Student: Which surface of the target, a tail protein from metagenomes, does this antibody Fv cover?

Target: MADELRIGVTMSFEKGGAKARRAEHIEVDVTGDAFNHDVQSVGTTEEQLAQGADLGTPGYCFLKNMDSTNYVEVGSTTGVYDIKLLAGEVALYRHNSATIYAKANTAACLVEYFLIEA

Starting design: VH: EVQLVQSGAEVKKPGASVKVSCKASGYDLKTDSYHWVRQAPGQGLEWIGGILVIADSRKYRQKFQGRVTMTADTSTSTVYMELSSLRSEDTAVYYCARRPLGRPPKDGPLGLNVWGQGTLVTVSS VL: DVQVTQSPSSLSASVGDRVTITCRSSQSIKNSFNRNQLSWYLHKPGKAPQLLIYEADKRASGVPDRFSGSGSGTDFTLTISSLQPEDFATYYCMQYSNQRWTFGQGTKVEIK

A model of the two together, with the target as the first chain:
């Protein structure tokens, strides 16, 4: 099947009389058929987000830091974090490795993650 | 002590729907997932699906996709399963069960460690 | 779907016997942490199922130590080291390695 994954995003910004807005809807062909939609308590020591037995390589992923105060850093390589999610923030992107690493700053954060196999 | 208390037995005709409730007394629904499992007469246990309440996420066995809906009401600490287009083979005892969040990577989530008492649903023509 | 097959379908045993039940999955059920996503349950007529073992070899809280689980990948075993009168029941394994979970067909243990 084509277009198995549908993504809609909108980002709007207004400050000081200036406006910017971008909305996009994309439909993505997905080669694999596995997914995970789970929540993990990510601690202050780096850990991998758990993947099910049938999910080989993550493709698109949605991440949400559900904590009200602390932040989570996320990356594709141990010790290297390109994504930072403050309290309540989200990311939606295609992950570029077999493993998602995450680390909370001061105390554990609940992290929602929705992974689609590449 | 955590208890799951389910709604009472139901008798339904083919083609009808049933909605079974499962009240989780004594704790917060947020971090755990809640699952529904049934046993038809003379049959084994069958997983129907589950809901992860905090993420509003649902997973169903393929054979039930399209006729089952799982919902939660956090204000009453209750999860629900609605099964539509009932057939005689849907006659079964329906259980709800709780799976608490583990602490990966050290410990995974626990299994289905708390179960409701079961709800008999009878579908007869 | 991942298929899960139990053996035997039923058995008869005496109090004090060692009982072994096997569970095989159609594919590996290890997650990305290399942990086996398999649980064992006990089910008696008229009662709710009871969790015995999770992650193939971890006993749930309150479960007697005569119950043990072992195995990895696709082949798993539940062992009851010394069968007690309260252990007659049907035993189920369940895989939870993916988005759709699967019970084995069950093994009925009858006390002679």
């Amino acid at each position: 099947m084509a277009d198995e994954l549908r993504i809609g995003v909108t980002m709007s910004f207004e400050k000081g009389g200036a406006k910017a807005r971008r909305a996009e809807h994309i439909e993505v062909d997905v080669t694999g058929d596995a997914f995970n939609h789970d929540v993990q308590s990510v601690g202050t020591t780096e850990e991998q987000l758990a993947q099910g037995a049938d999910l080989g390589t993550p493709g698109y992923c949605f991440l949400k830091n559900m904590d009200s105060t602390n932040y989570v850093e996320v990356g594709s390589t141990t010790g290297v974090y390109d994504i930072k999610l403050l309290a309540g923030e989200v990311a939606l992107y295609r992950h570029n490795s077999a493993t998602i690493y995450a680390k909370a700053n001061t105390a554990a954060c609940l992290v929602e993650y929705f992974l689609i196999e590449a | 002590e955590v208890q799951l208390v389910q709604s009472g037995a139901e008798v339904k005709k083919p083609g009808a729907s049933v909605k079974v409730s499962c009240k989780a007394s004594g704790y917060d629904l947020k971090t755990d997932s809640y699952h529904w499992v049934r046993q038809a007469p003379g049959q084994g246990l069958e997983w129907i699906g589950g809901i992860l309440v905090i993420a509003d996420s649902r997973k169903y066995r393929q054979k039930f996709q399209g006729r089952v809906t799982m919902t939660a009401d956090t204000s009453t600490s209750t999860v629900y399963m609605e099964l539509s287009s009932l057939r005689s083979e849907d006659t079964a005892v329906y259980y709800c069960a709780r799976r608490p969040l583990g602490r990966p990577p050290k410990d995974g989530p626990l299994g289905l460690n708390v179960w409701g008492q079961g709800t008999l649903v009878t579908v007869s023509s | 779907d991942v298929q899960v097959t139990q053996s035997p379908s039923s058995l008869s045993a005496s109090v004090g016997d060692r009982v072994t039940i096997t569970c095989r999955s159609s594919q590996s059920i290890k997650n990305s942490f290399n942990r086996n996503q398999l649980s064992w349950y006990l089910h008696k007529p008229g009662k709710a199922p009871q969790l015995l073992i999770y992650e193939a070899d971890k006993r749930a809280s309150g479960v007697p130590d005569r119950f043990s689980g072992s195995g990895s990948g696709t082949d798993f075993t539940l062992t009851i080291s010394s069968l007690q009168p309260e252990d007659f029941a049907t035993y189920y394994c369940m895989q939870y390695s993916n988005q759709r979970w699967t019970f084995g067909q069950g093994t009925k243990v009858e006390i002679k």

Tutor: It covers the target strand from Phe35 to Gln40, nearby Met66 and Glu112, and the stretch from Glu47 to Ala53. The structures and all effects on binding are a prediction model's presumably reasonable guesses, not measurements. Numbering is sequential along each chain; binder residues are marked heavy or light, and unmarked ones are the target's.

Student: The first trial makes heavy Pro104→Gly, heavy Pro105→Ile and light Ser32→His. The prolines rest on Gln40 and Glu47 respectively, and the serine hydrogen-bonds to Gln51. What happens?

Tutor: It ranks worse, so the start remains the reference, our running best. Glycine only grazes Gln40, isoleucine keeps Glu47, and histidine meets Gln51 without hydrogen bonds. Contacts appear with Asp38, Ser41 and Leu110, but lost proline rigidity or histidine's bulk may outweigh them.

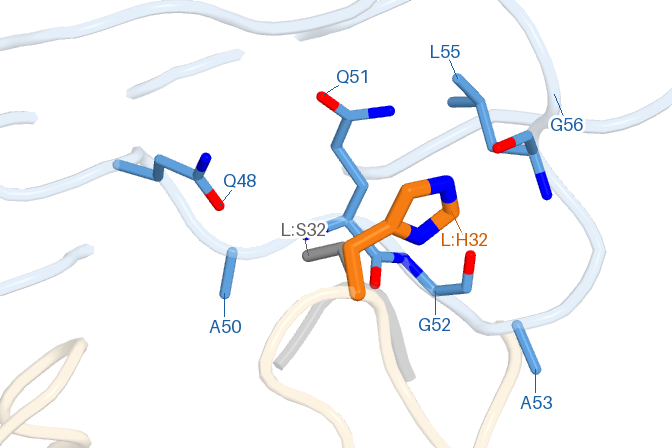
Light Ser32→His near target Gln48 and Gln51, with the old side chain gray, the new one orange and target residues blue. Dashes in these pictures mark polar contacts in a single prediction; the text goes by what most predictions agree on, which may be fewer bonds.

Student: What about heavy Ile54→Val, heavy Ser57→Val and heavy Leu110→Phe? The isoleucine touches Val39 and Met66, the serine hydrogen-bonds to His37, and the leucine has no lasting target contact.

Tutor: This ranks better and becomes the reference. Heavy Val54 keeps both partners, heavy Val57 lies against His37 without the bond, and heavy Phe110 stays unengaged. Heavy Ala55 gains Met66. Nonpolar packing may suit the His37 ring, though no mutation is isolated.

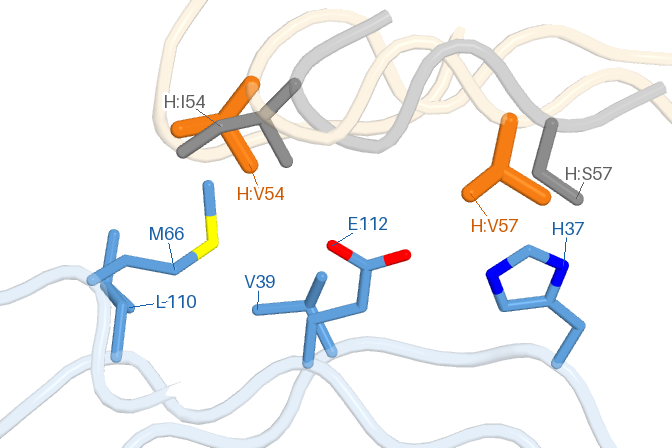
Heavy Ile54→Val and Ser57→Val near target His37, Val39 and Met66.

Student: And heavy Asp107→Gly with light Asn98→Ser? The aspartate has no regular target partner, and the asparagine grazes Asp54.

Tutor: The pair ranks worse. Both positions engage as little as before. Elsewhere a bond to Ser41 forms, while contacts with Met66, Glu47 and Asp38 are lost, perhaps because the loops shift.

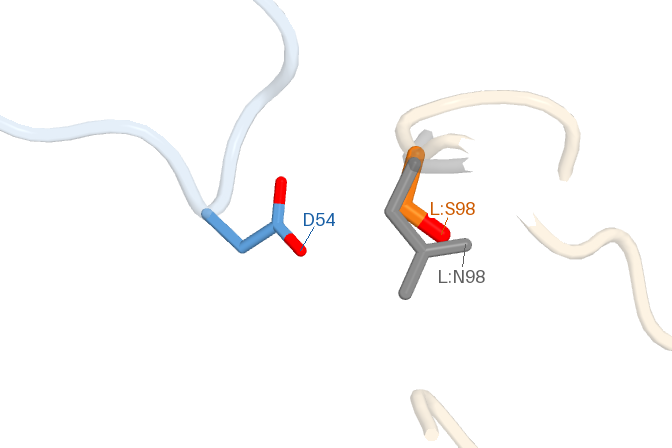
Light Asn98→Ser beside target Asp54.

Student: Next come heavy Val54→Ile, heavy Leu101→Phe and light Phe33→Asn. The valine touches Val39 and Met66, the leucine Val39, and the phenylalanine Gln48 and Ala50.

Tutor: They rank better, and all three carry forward. Both heavy residues keep their partners and reach Leu110, while light Asn33 hydrogen-bonds to the Gln48 backbone. Heavy Ala55 loses Met66, and heavy Pro105 loses Glu47. Fuller coverage of the hydrophobic patch plausibly helps, as may a polar partner for the target's loop.

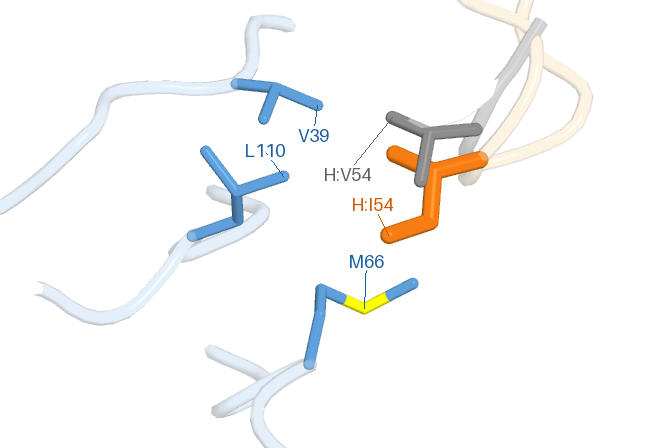
Heavy Val54→Ile with target Val39, Met66 and Leu110.

Student: How do light Lys30→His, light Ser32→Ala and light Asn98→Ser fare? The lysine brushes Ala53, the serine bonds to Gln51, and the asparagine brushes Asp54.

Tutor: About the same, so the reference stands. Histidine has no stable contact, alanine only skims Gln48, and serine skims Gly52 to Asp54. Hydrogen bonds to Gln51, Ala53 and Asp38 disappear, so the contacts don't explain the tie.

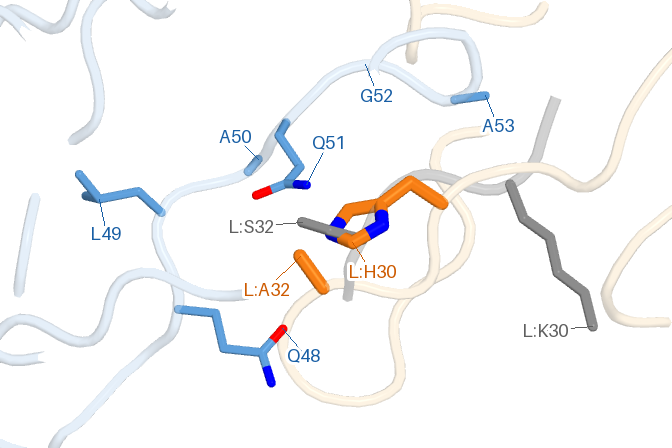
Light Ser32→Ala and Lys30→His near target Gln48, Gln51 and Ala53.

Student: Consider heavy Leu52→Ile, heavy Ala55→Ile and light Gln99→Asn. The leucine touches Asp38 and Val39, and the alanine Glu112. The glutamine lies on Phe35 and Asn36, hydrogen-bonding to Asp38 and the His37 backbone.

Tutor: That combination ranks worse. Heavy Ile52 keeps only Asp38, heavy Ile55 adds Val39 and Met66, and heavy Ile54 loses Val39 and Leu110. The Asp38 salt bridge passes from heavy Lys59 to heavy Arg99. Light Asn99 engages only Phe35, so its shorter reach may be the cost, though this trial alone cannot say.

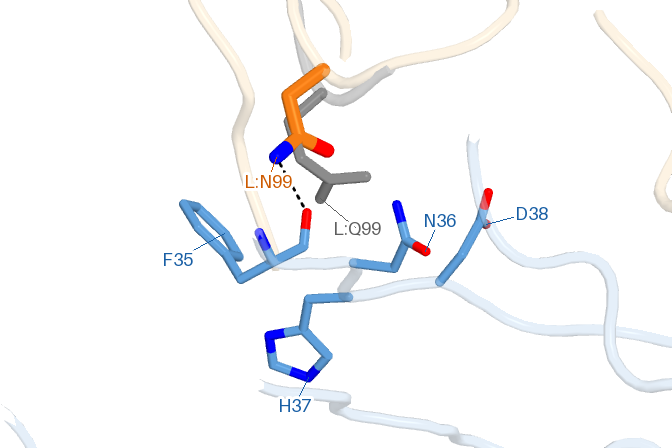
Light Gln99→Asn along target Phe35 to Asp38.

Student: What of heavy Phe101→Thr, light Ser32→Phe and light Asn98→Asp? The phenylalanine covers Val39 and Leu110, the serine bonds to Gln51, and the asparagine grazes Asp54.

Tutor: The design ranks far worse, and its placement is too uncertain to read contacts. Possible causes include lost hydrophobic coverage, crowding near Gln51 and repulsion from Asp54.

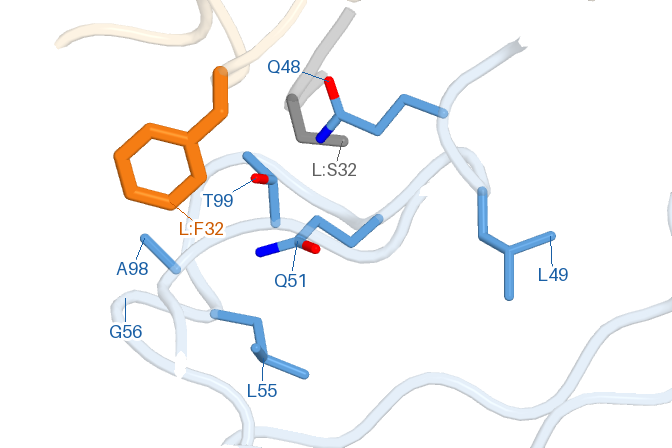
Light Ser32→Phe with target Gln48, Gln51 and Ala98.

Student: Then heavy Lys106→Ser and light Lys30→Met? The heavy lysine has no persistent contact, and the light one brushes Ala53.

Tutor: The ranking is essentially level, and neither is kept. Contacts are unchanged, suggesting these peripheral charges matter little.

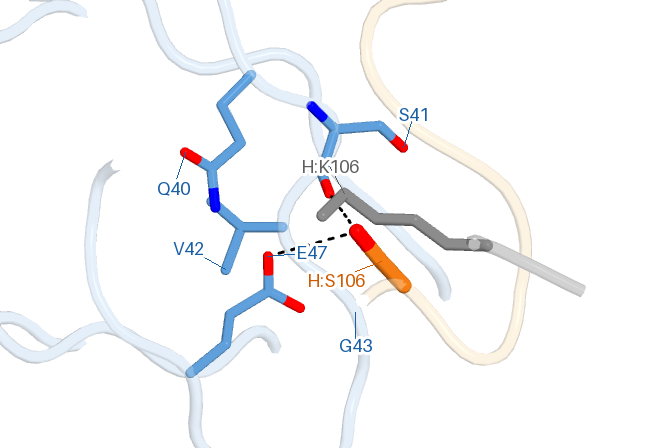
Heavy Lys106→Ser with target Gln40, Ser41 and Glu47.

Student: How about light Asn31→Leu and light Gln99→Glu? The asparagine skims Ala50, Gln51 and Ala53, and the glutamine spans Phe35 to Asp38.

Tutor: It roughly ties with the reference, which stays. Leucine settles on Gly52 and Ala53, and light Ser32 trades Gln51 for Gln48. Glutamate keeps the packing and the His37 bond and adds a bond to Asn36. Having glutamine's length may offset bringing a negative charge near Asp38.

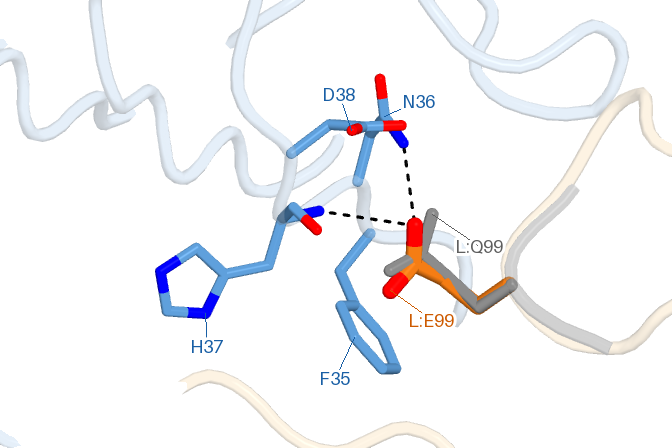
Light Gln99→Glu beside target Asn36, His37 and Asp38.

Student: Take heavy Lys30→Leu, light Asn98→Tyr and light Gln99→Asn. The lysine grazes Leu110, the asparagine grazes Asp54, and the glutamine bonds to His37 and Asp38.

Tutor: This one ranks far worse. Leucine still only grazes Leu110, tyrosine leans on Ala53 and Asp54, and light Asn99 retreats to Phe35. The salt bridge again moves to heavy Arg99, and light Ser97 loses its backbone bond to Ala53. Tyrosine's bulk may displace the loop, compounding asparagine's short reach.

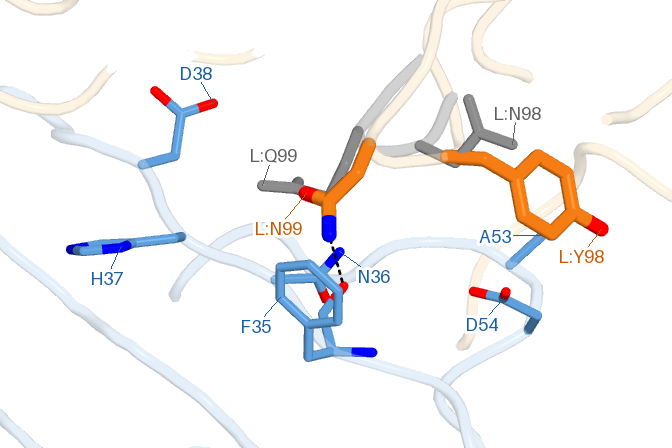
Light Gln99→Asn and Asn98→Tyr near target Phe35, Ala53 and Asp54.

Student: And light Lys30→Met, light Asn31→Leu and light Gln99→Ile? The first two old residues brush Ala53, and the glutamine runs along Phe35 to Asp38.

Tutor: Together they rank far worse. Methionine brushes Ala53, leucine covers Ala50, Gly52 and Ala53, and isoleucine touches only Phe35. Bonds to Gln48 and Gln51 also vanish. The first two mutations appeared in level trials, so suspicion falls on isoleucine, whose branched side chain cannot hydrogen-bond.

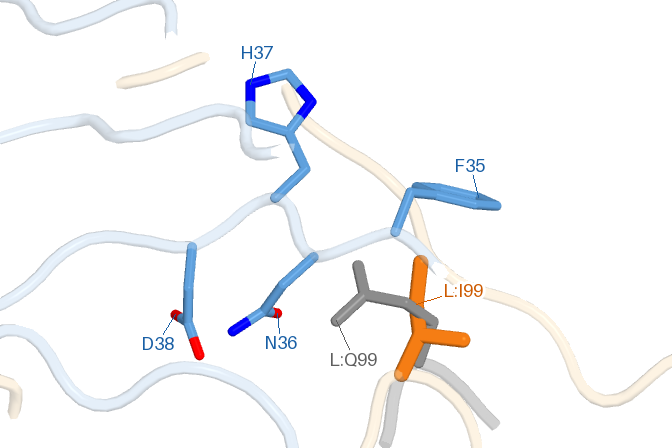
Light Gln99→Ile alongside target Phe35 to Asp38.

Student: What follows from heavy Leu52→Val, heavy Gly102→Gln and light Ile29→Val? The leucine sits on Asp38 and Val39, the glycine skims Ser41, and the isoleucine skims Ala53.

Tutor: A worse ranking. Heavy Val52 keeps only Val39, the other two contacts stay faint, and light Gln99 loses its Asp38 bond. Valine may be too small here, though the blame could be shared.

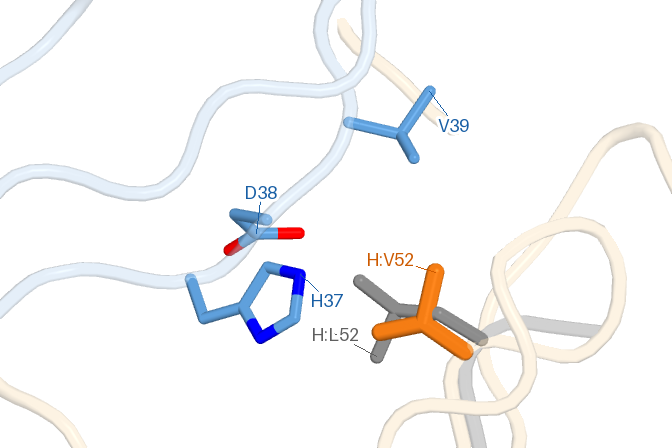
Heavy Leu52→Val near target His37, Asp38 and Val39.

Student: Now heavy Gly102→Glu, heavy Lys106→His and light Gln99→Asn? The glycine skims Ser41, the lysine has no settled partner, and the glutamine spans Phe35 to Asp38.

Tutor: It ranks worse than the reference. The heavy positions gain nothing, and light Asn99 again holds only Phe35, making its reach a likely cause.

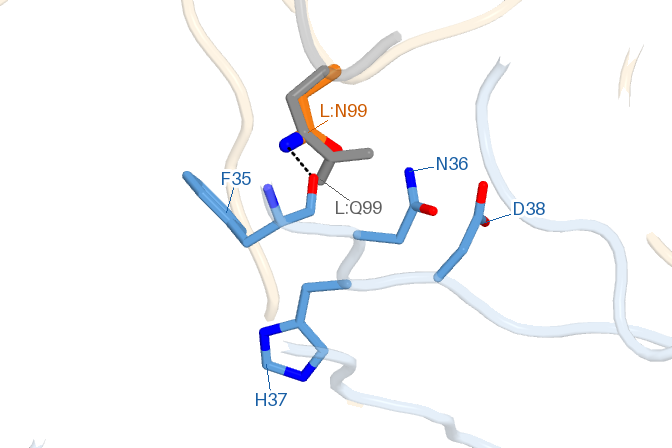
Light Gln99→Asn with target Phe35, Asn36, His37 and Asp38.

Student: What about heavy Leu52→Ile with heavy Ala55→Ile? The leucine touches Asp38 and Val39, and the alanine Glu112.

Tutor: The pair ranks better and becomes the reference. Heavy Ile52 keeps both partners, and heavy Ile55 spans His37, Val39, Met66 and Glu112, probably filling space alanine leaves open. Heavy Ile54 gives up Val39 and Leu110, heavy Phe101 adds Gln40 and a backbone bond to Ser41, and heavy Arg99 takes over the salt bridge. The same pair ranks worse with light Gln99→Asn added, which isolates that mutation as harmful there.

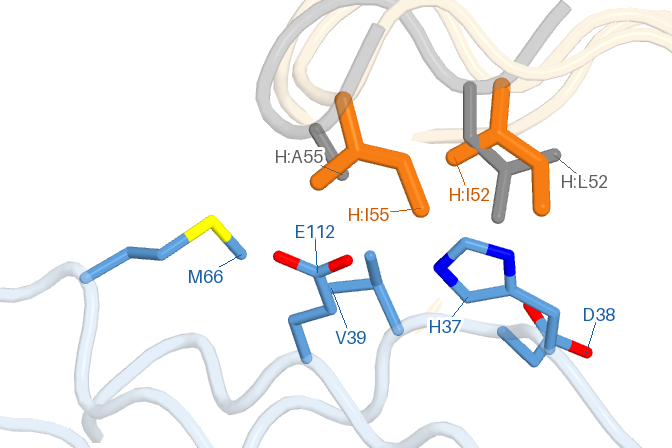
Heavy Ala55→Ile and Leu52→Ile with target His37, Asp38, Val39, Met66 and Glu112.

Student: Which design is best overall?

Tutor: That one, which ranks far better than the start and has a confidently predicted interface. It carries heavy Leu52→Ile, Ala55→Ile, Ser57→Val, Leu101→Phe and Leu110→Phe, plus light Phe33→Asn; heavy position 54 is back to isoleucine.

Final design: VH: EVQLVQSGAEVKKPGASVKVSCKASGYDLKTDSYHWVRQAPGQGLEWIGGIIVIIDVRKYRQKFQGRVTMTADTSTSTVYMELSSLRSEDTAVYYCARRPFGRPPKDGPFGLNVWGQGTLVTVSS VL: DVQVTQSPSSLSASVGDRVTITCRSSQSIKNSNNRNQLSWYLHKPGKAPQLLIYEADKRASGVPDRFSGSGSGTDFTLTISSLQPEDFATYYCMQYSNQRWTFGQGTKVEIK

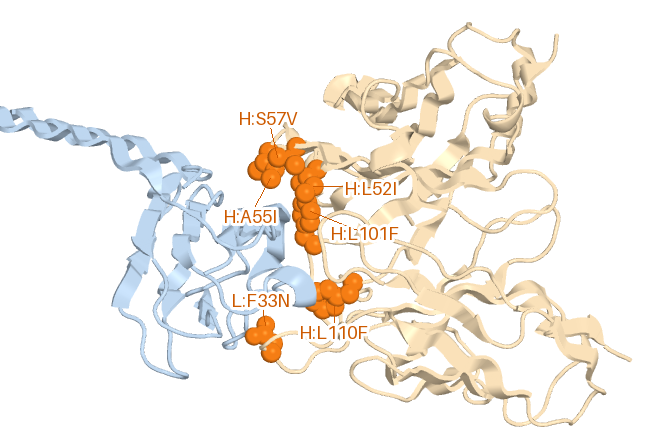
The final complex, with the target pale blue, the binder pale orange and side chains that differ from the start as orange spheres.

Student: So what does this target want from a binder?

Tutor: The predictions favor nonpolar coverage of His37, Val39, Met66 and Leu110: isoleucines at heavy 52, 54 and 55, valine at heavy 57 and phenylalanine at heavy 101, although these gains come in groups. They pair Asp38 with a positive charge, here heavy Arg99. Along Gln48 to Asp54 they favor modest polar residues that hydrogen-bond to the backbone, as at light 31 to 33 and light 97. Light 99 does best with a long polar side chain against Phe35 and Asn36: glutamine, with glutamate apparently tolerated.

They disfavor asparagine at light 99, and probably isoleucine. More tentatively, they argue against shrinking heavy 52 or 101, replacing heavy Gly102 or the prolines at heavy 104 and 105, and putting bulky rings at light 32 or 98.